# Reading a minibinder interface, one round at a time

The surface this binder covers is mostly helical, a stretch of alanines, leucines and aromatic side chains with charged residues and loop backbone at its edges. It belongs to a putative pterin-4-alpha-carbinolamine dehydratase from Betaproteobacteria.

Target sequence: MNPLLTQKCKPLEGGQPMGPSEIEAHLRQSDGWTLKDGAIEKTYTFRNYHETMAFVNALAWIAHAEDHHPDLLVKYSSCQVRFNTHSVGGISINDFICAAKADALLG

Starting binder, 80 residues: SKELRELFKQIELHAIALALVLRKEKDPKIAKKMEELLRKFAKTRNKEQFEETKSKAEEVAKEAGALKRFNKILNIINPQ

Here is the predicted structure of the unmutated complex.
């Protein structure tokens, strides 16, 4: 079990973003996630729009519960998910917590 | 009302979880049952209807060997 699945996102006001080595360590445990343009991102693929939107709606519930929201690019059979943490100006543990929960929807 | 909002939340969460379970279902007879239950969730308007449809969804998920998966998804999208 990924230990991030049991963690909750917390407000990080006044915190510092993760450094490059910590980000890389988490990405190695986050299959398919990459760092690009200041966010971690992954694109999920589906068979049709119904499956795609089921994932999108599940992810919306996670984002609401965690009070931590991704940017999404939703297509007929794919969804690109991007997480970052504006309050620290970079990547935080919250981004990886939510990435782990998104992956678990499909695992 | 607060009770009605909670009911519609629970309907939506269960429909989402069932749809994600259906995504991986390979038996067309079981998949058809799940599709019918998804439509039934969409028509559910009260707690009695919800509890009946939920119970049937759990039975079908168990038949599919997916009940643990169904409950895991529910816990991820609606943590206690």
């Amino acid at each position: 079990m990924n230990p991030l699945l049991t963690q909750k996102c917390k407000p990080l006001e006044g915190g510092q973003p993760m450094g490059p080595s910590e980000i890389e360590a988490h990405l190695r445990q986050s299959d398919g996630w990459t760092l690009k343009d200041g966010a971690i991102e992954k694109t999920y693929t589906f068979r049709n729009y119904h499956e795609t939107m089921a994932f999108v709606n599940a992810l919306a519930w996670i984002a609401h519960a965690e009070d931590h929201h991704p940017d999404l690019l939703v297509k007929y059979s794919s969804c690109q998910v991007r997480f970052n943490t504006h309050s620290v100006g970079g990547i935080s543990i919250n981004d990886f917590i939510c990435a782990a929960k998104a992956d678990a929807l499909l695992g | 009302s607060k009770e009605l909002r909670e009911l519609f939340k629970q309907i939506e969460l269960h429909a989402i979880a069932l749809a994600l379970v259906l995504r991986k279902e390979k038996d067309p007879k079981i998949a058809k049952k799940m599709e019918e239950l998804l439509r039934k969730f969409a028509k559910t308007r009260n707690k009695e209807q919800f509890e009946e449809t939920k119970s049937k969804a759990e039975e079908v998920a168990k038949e599919a060997g997916a009940l643990k998966r169904f409950n895991k998804i529910l816990n991820i999208i609606n943590p206690q």

On binder helix 1, K9, E12 and L13 gather around target W61, while I16, L20, R23 and K24 continue along the surface. Binder helix 4 adds R69, I76 and I77. Every structure and outcome here is computed, and none is confirmed by experiment.

## Round 1: L20F

In what direction, if any, would L20F move predicted binding?

Prediction: Downward.

Binder L20 rests against target A54, F55 and L105. Phenylalanine keeps these partners and adds A58 and L106, but nearby binder R23 loses its hold on target T45, F46 and L106. The larger ring seems to gain its contacts at a neighbour's expense.

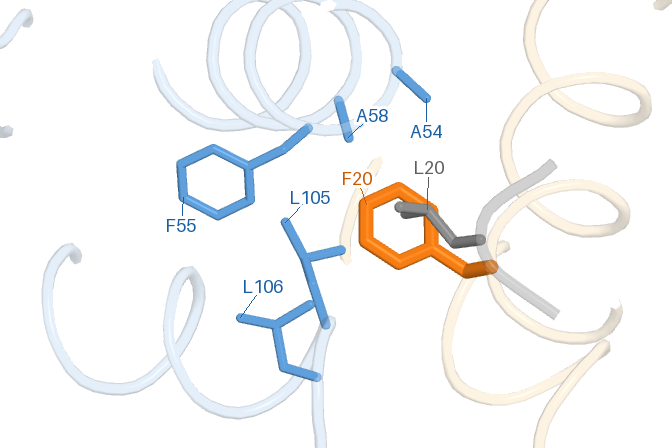
L20F beside target A54, F55, A58, L105 and L106, with the old side chain gray, the new one orange and the target's residues blue. The close-ups each come from a single predicted structure, whose polar contacts are dashed; a bond that most other predictions lack is treated as absent in the text.

## Round 2: L20S

What does L20S do to the modelled strength of the complex?

Prediction: Weakens it greatly.

The binder can no longer be placed reliably on the target. Serine is small and polar, so it probably leaves uncovered the nonpolar patch that leucine fills.

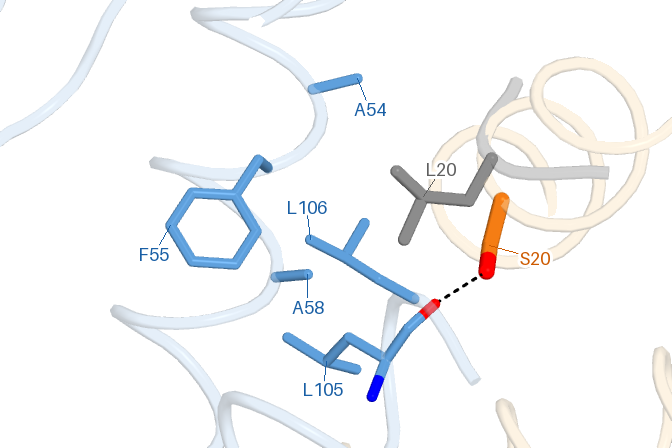
L20S with target A54, F55, A58, L105 and L106.

## Round 3: E12Q

Up, down or flat: how does E12Q affect computed binding?

Prediction: Up, and E12Q joins the running best.

Binder E12 lies against target W61 and forms a hydrogen bond with it. Glutamine stays against the ring without that bond, so the contacts do not explain the gain. A neutral amide may be easier than a carboxylate to shield partly from water.

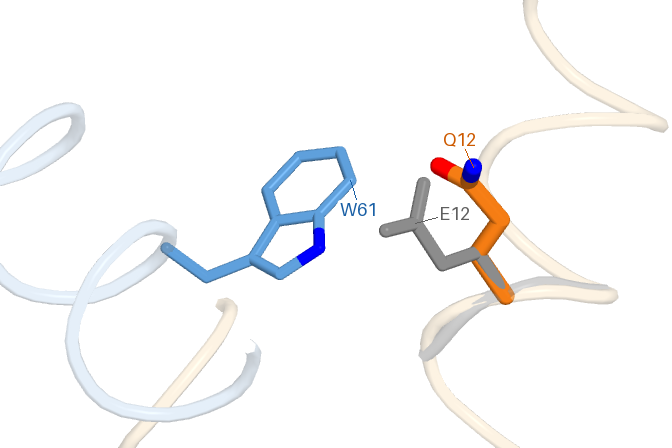
E12Q beside target W61.

## Round 4: L13S/I16W

Does L13S/I16W give better predicted affinity than the running best has?

Prediction: No, far poorer affinity.

Binder L13 touches target W61, and binder I16 lies over target N57 and A58. With both replaced, no dependable arrangement emerges. Serine may remove nonpolar cover and tryptophan may crowd the target helix, but this round cannot separate their effects.

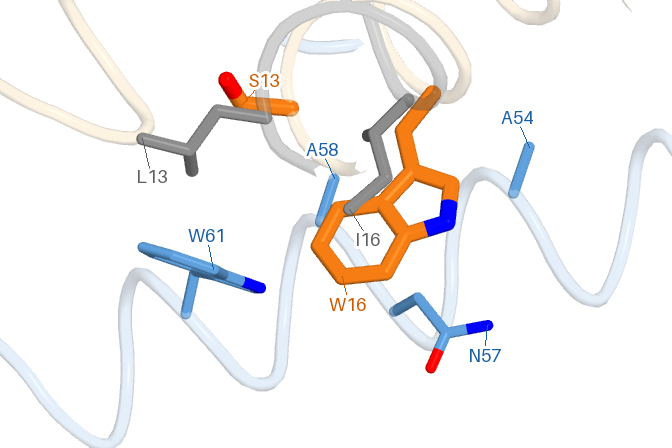
L13S/I16W with target A54, N57, A58 and W61.

## Round 5: R23L

Which way, if at all, is R23L expected to move binding?

Prediction: It stays about level, and the running best keeps R23.

Binder R23 makes a salt bridge to target E51 and a backbone hydrogen bond with R47, and touches F46 and L106. Leucine retains only packing against F46 and E51. Meanwhile, binder K24 settles against target L106, and binder R69 loses its links to target A104 and G107. The salt bridge appears dispensable, perhaps because nonpolar contact compensates.

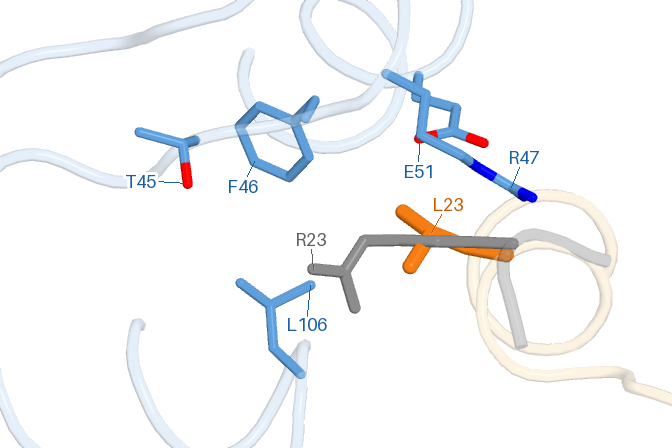
R23L with target T45, F46, R47, E51 and L106.

## Round 6: I73Y

What does I73Y do to the computed strength of the complex?

Prediction: Weakens it sharply.

On binder helix 4, I73 only grazes target L105. Tyrosine leans on L105 and forms a hydrogen bond to the G107 backbone. However, binder R69 loses its bonds to the backbone of target A104 and L105, and binder L20 parts from target F55. Making room for the ring probably disturbs the surrounding fit.

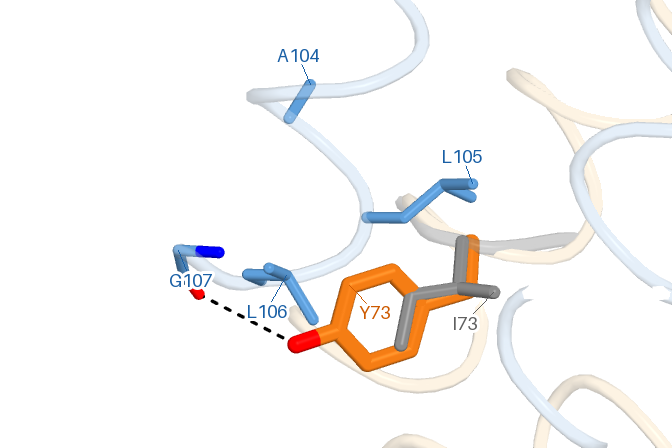
I73Y with target A104, L105, L106 and G107.

## Round 7: L20N/R23E

Is predicted binding up, down or flat with L20N/R23E?

Prediction: Down, by a long way.

The binder's position becomes uncertain. Asparagine brings a polar amide to the patch around target F55, and glutamate puts a negative charge where arginine pairs with target E51. Either could hurt, although round 2 suggests that a polar residue at position 20 might be enough.

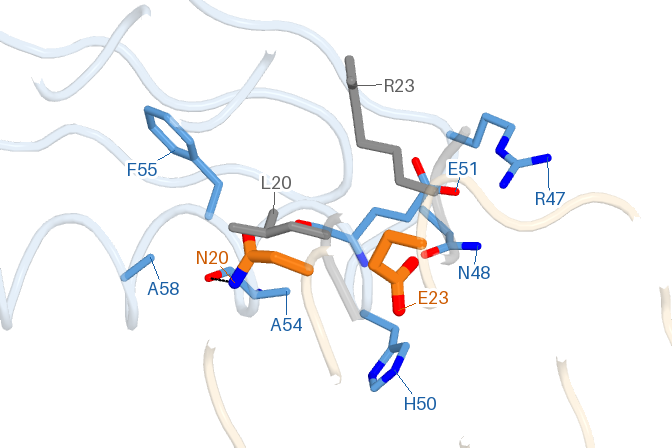
L20N/R23E with target R47, H50, E51, A54 and F55.

## Round 8: I16Y

Is I16Y expected to give better affinity than the running best has?

Prediction: No, much poorer affinity.

Tyrosine keeps isoleucine's contacts with target N57 and A58 and also reaches W61, which binder Q12 now leaves. On helix 4, I76 loses target L105 as I77 picks it up, and R69 gains a hydrogen bond to the backbone of target L106. This reshuffling suggests that the ring is too bulky for a position so close to the target helix.

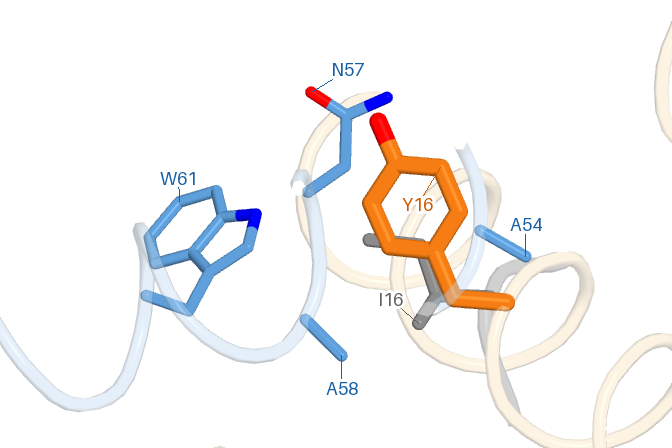
I16Y with target A54, N57, A58 and W61.

## Round 9: Q12W/L13E

In what direction, if any, would Q12W/L13E move modelled binding?

Prediction: Steeply downward.

Binder Q12 and L13 both lie against target W61, and the variant finds no convincing way to dock. Added bulk at 12 or a charge at 13 could spoil the fit around that ring, and the blame cannot be assigned to either alone.

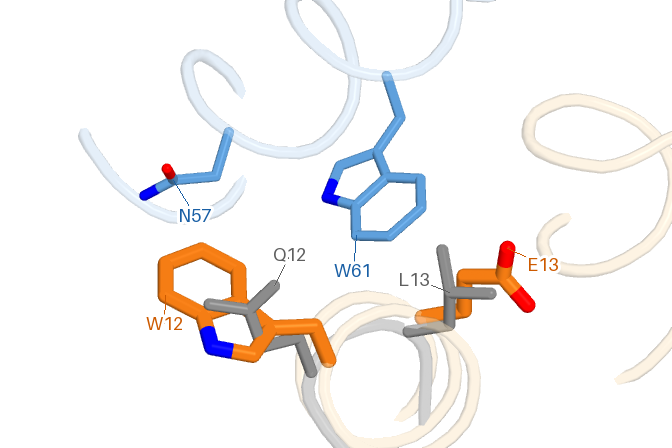
Q12W/L13E with target N57 and W61.

## Round 10: I77V

What does I77V do to the predicted strength of the complex?

Prediction: Weakens it.

Valine on binder helix 4 still meets target A58 and W61, as isoleucine does, but binder L20 loses touch with target F55. Being one carbon smaller, valine may fill the space less well and let the binder shift.

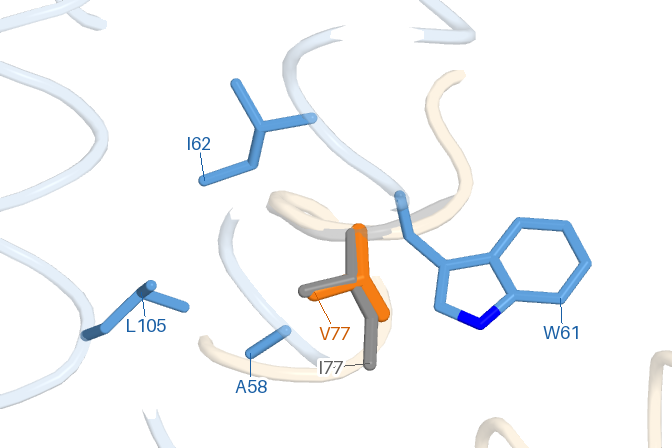
I77V with target A58, W61, I62 and L105.

## Round 11: I73E

Up, down or flat: where does I73E take computed binding?

Prediction: Far down.

Although binder I73 only brushes target L105, glutamate here leaves the complex without a trustworthy geometry. A charge may be costly beside that leucine, or isoleucine may help hold the binder's own helices together. Light contact with the target does not make a position free to change.

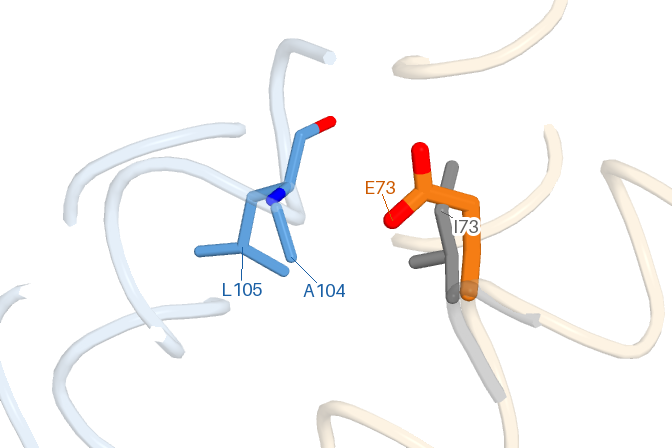
I73E with target A104 and L105.

## Round 12: R69V/I77K

Does R69V/I77K improve on the modelled affinity of the running best?

Prediction: No, it falls far below.

Binder R69 forms hydrogen bonds to the backbone of target A104 and L105, which a valine side chain cannot do. Lysine at 77 brings charge toward target A58 and W61. No reliable placement results, and either substitution could be responsible.

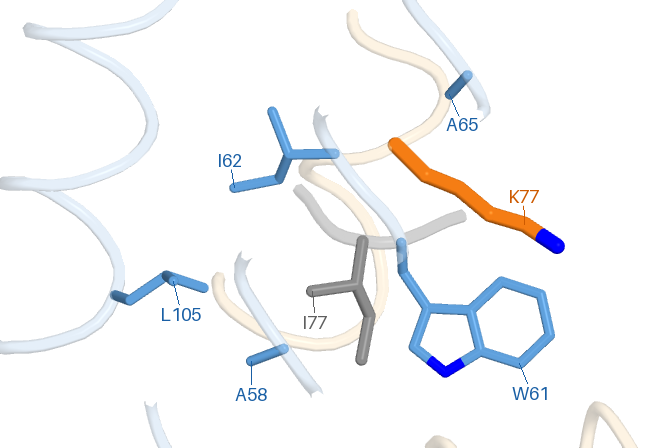
I77K with target A58, W61, I62, A65 and L105.

## Round 13: I77M

Which way, if at all, would I77M move predicted binding?

Prediction: Upward, so the running best now carries E12Q/I77M.

Methionine touches the same target residues as isoleucine, A58 and W61, so no new partner accounts for the gain. Its longer, flexible, uncharged chain may follow the surface more closely, a reading consistent with the loss from the shorter valine.

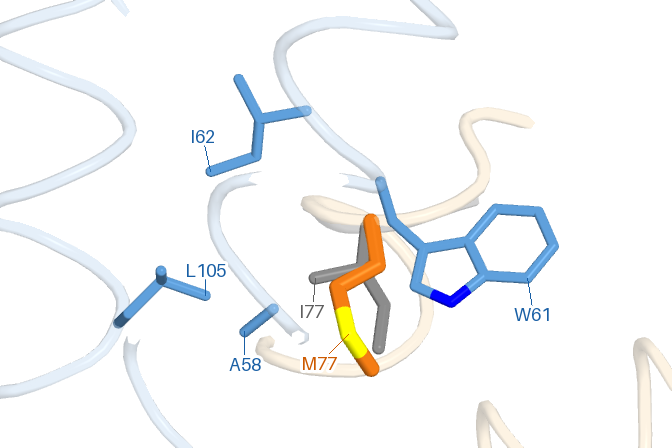
I77M with target A58, W61, I62 and L105.

## Round 14: K9V

What is K9V expected to do to the strength of the complex?

Prediction: Weaken it greatly.

Lysine and valine at this helix 1 position both touch target W61, so the contacts leave the drop unexplained. Short, branched valine may cover the ring less well, and it is generally less comfortable in a helix.

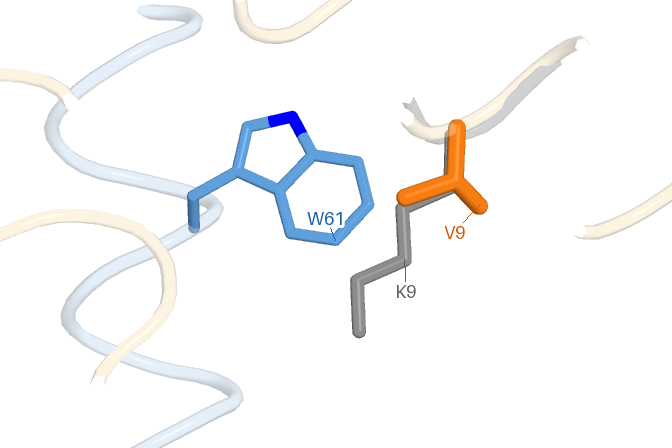
K9V beside target W61.

## Round 15: K9H/E58I

Is modelled binding up, down or flat with K9H/E58I?

Prediction: Up, and both substitutions enter the running best.

Histidine keeps lysine's contact with target W61. Binder Q12 gains a hydrogen bond to W61, and binder R23 gains one to the backbone of target T45. Binder position 58, on helix 3, has no consistent contact with the target before or after. Histidine may suit the tryptophan ring, or isoleucine may steady the binder's fold, but neither is tested alone.

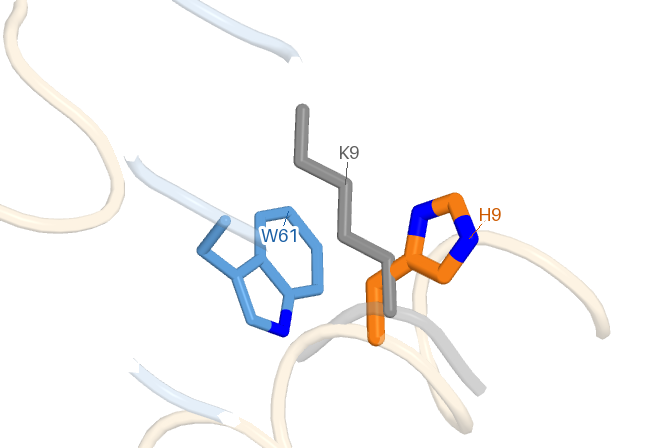
K9H beside target W61.

## Round 16: A19L/I76D

Does A19L/I76D give better computed affinity than the running best has?

Prediction: No, far poorer affinity.

Binder A19 skims target H50 and A54, while binder I76 nestles among target I62, K101, A104 and L105. The variant has no well-defined bound position. Leucine could crowd helix 1 against the target, and aspartate brings charge to a largely nonpolar site, so both remain suspects.

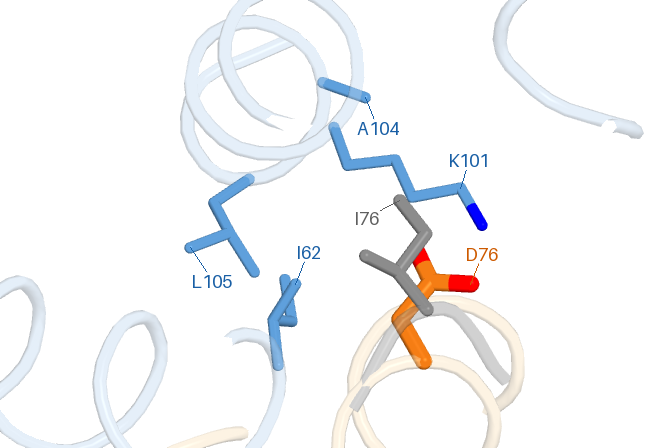
I76D with target I62, K101, A104 and L105.

## Round 17: I76A

In what direction, if any, would I76A move predicted binding?

Prediction: Sharply downward.

Alanine gives up target K101 and A104 and scarcely reaches I62 and L105. Since it adds no charge and suits a helix, the likeliest cause is the loss of isoleucine's nonpolar bulk.

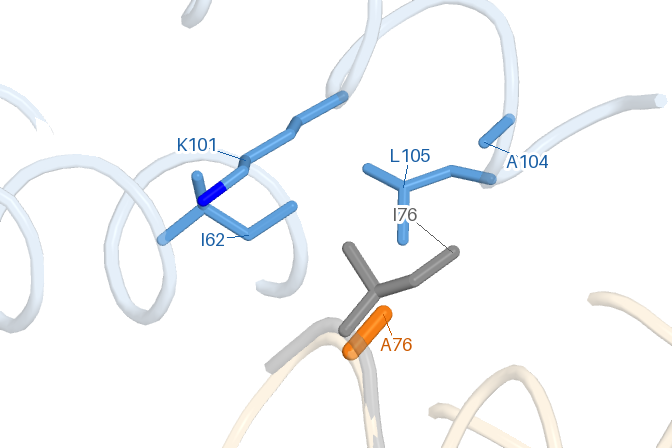
I76A with target I62, K101, A104 and L105.

## What this target wants from a binder

The best design overall is K9H/E12Q/E58I/I77M, from round 15. Its predicted binding is far better than that of the starting design, and its interface is modelled with confidence.

Final sequence: SKELRELFHQIQLHAIALALVLRKEKDPKIAKKMEELLRKFAKTRNKEQFEETKSKAIEVAKEAGALKRFNKILNIMNPQ

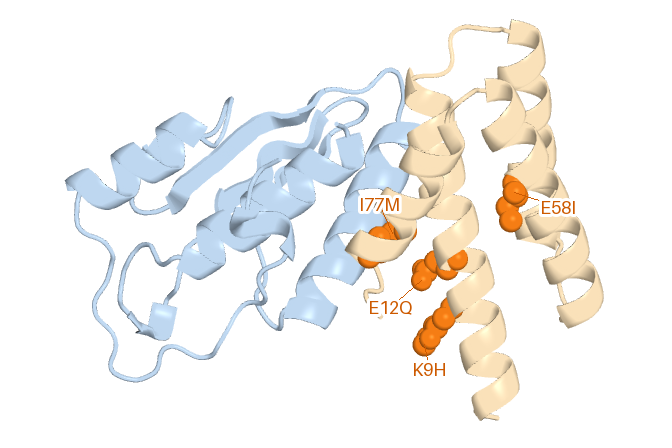
The whole final complex, with the target pale blue, the binder pale orange and the side chains that differ from the start as orange spheres.

The predictions favor medium-sized nonpolar side chains across the centre of the site. Binder I16 covers target N57 and A58, L20 covers A54, F55 and L105, and I76 fills the space by I62 and L105. At binder position 77, methionine is preferred to isoleucine, and isoleucine to valine.

Around target W61, they favor neutral Q12 over glutamate, with L13 retained and H9 supported only in combination with I58. At the edge, binder R23, K24 and R69 reach the target backbone, although leucine serves about as well at 23.

They disfavor the aromatic replacements tried at binder positions 16, 20 and 73, even where these add contacts. They also weigh against serine at 20, alanine at 76, valine at 9 and glutamate at 73. Charges at 13, 76 and 77 look risky too, though that evidence comes only from paired substitutions.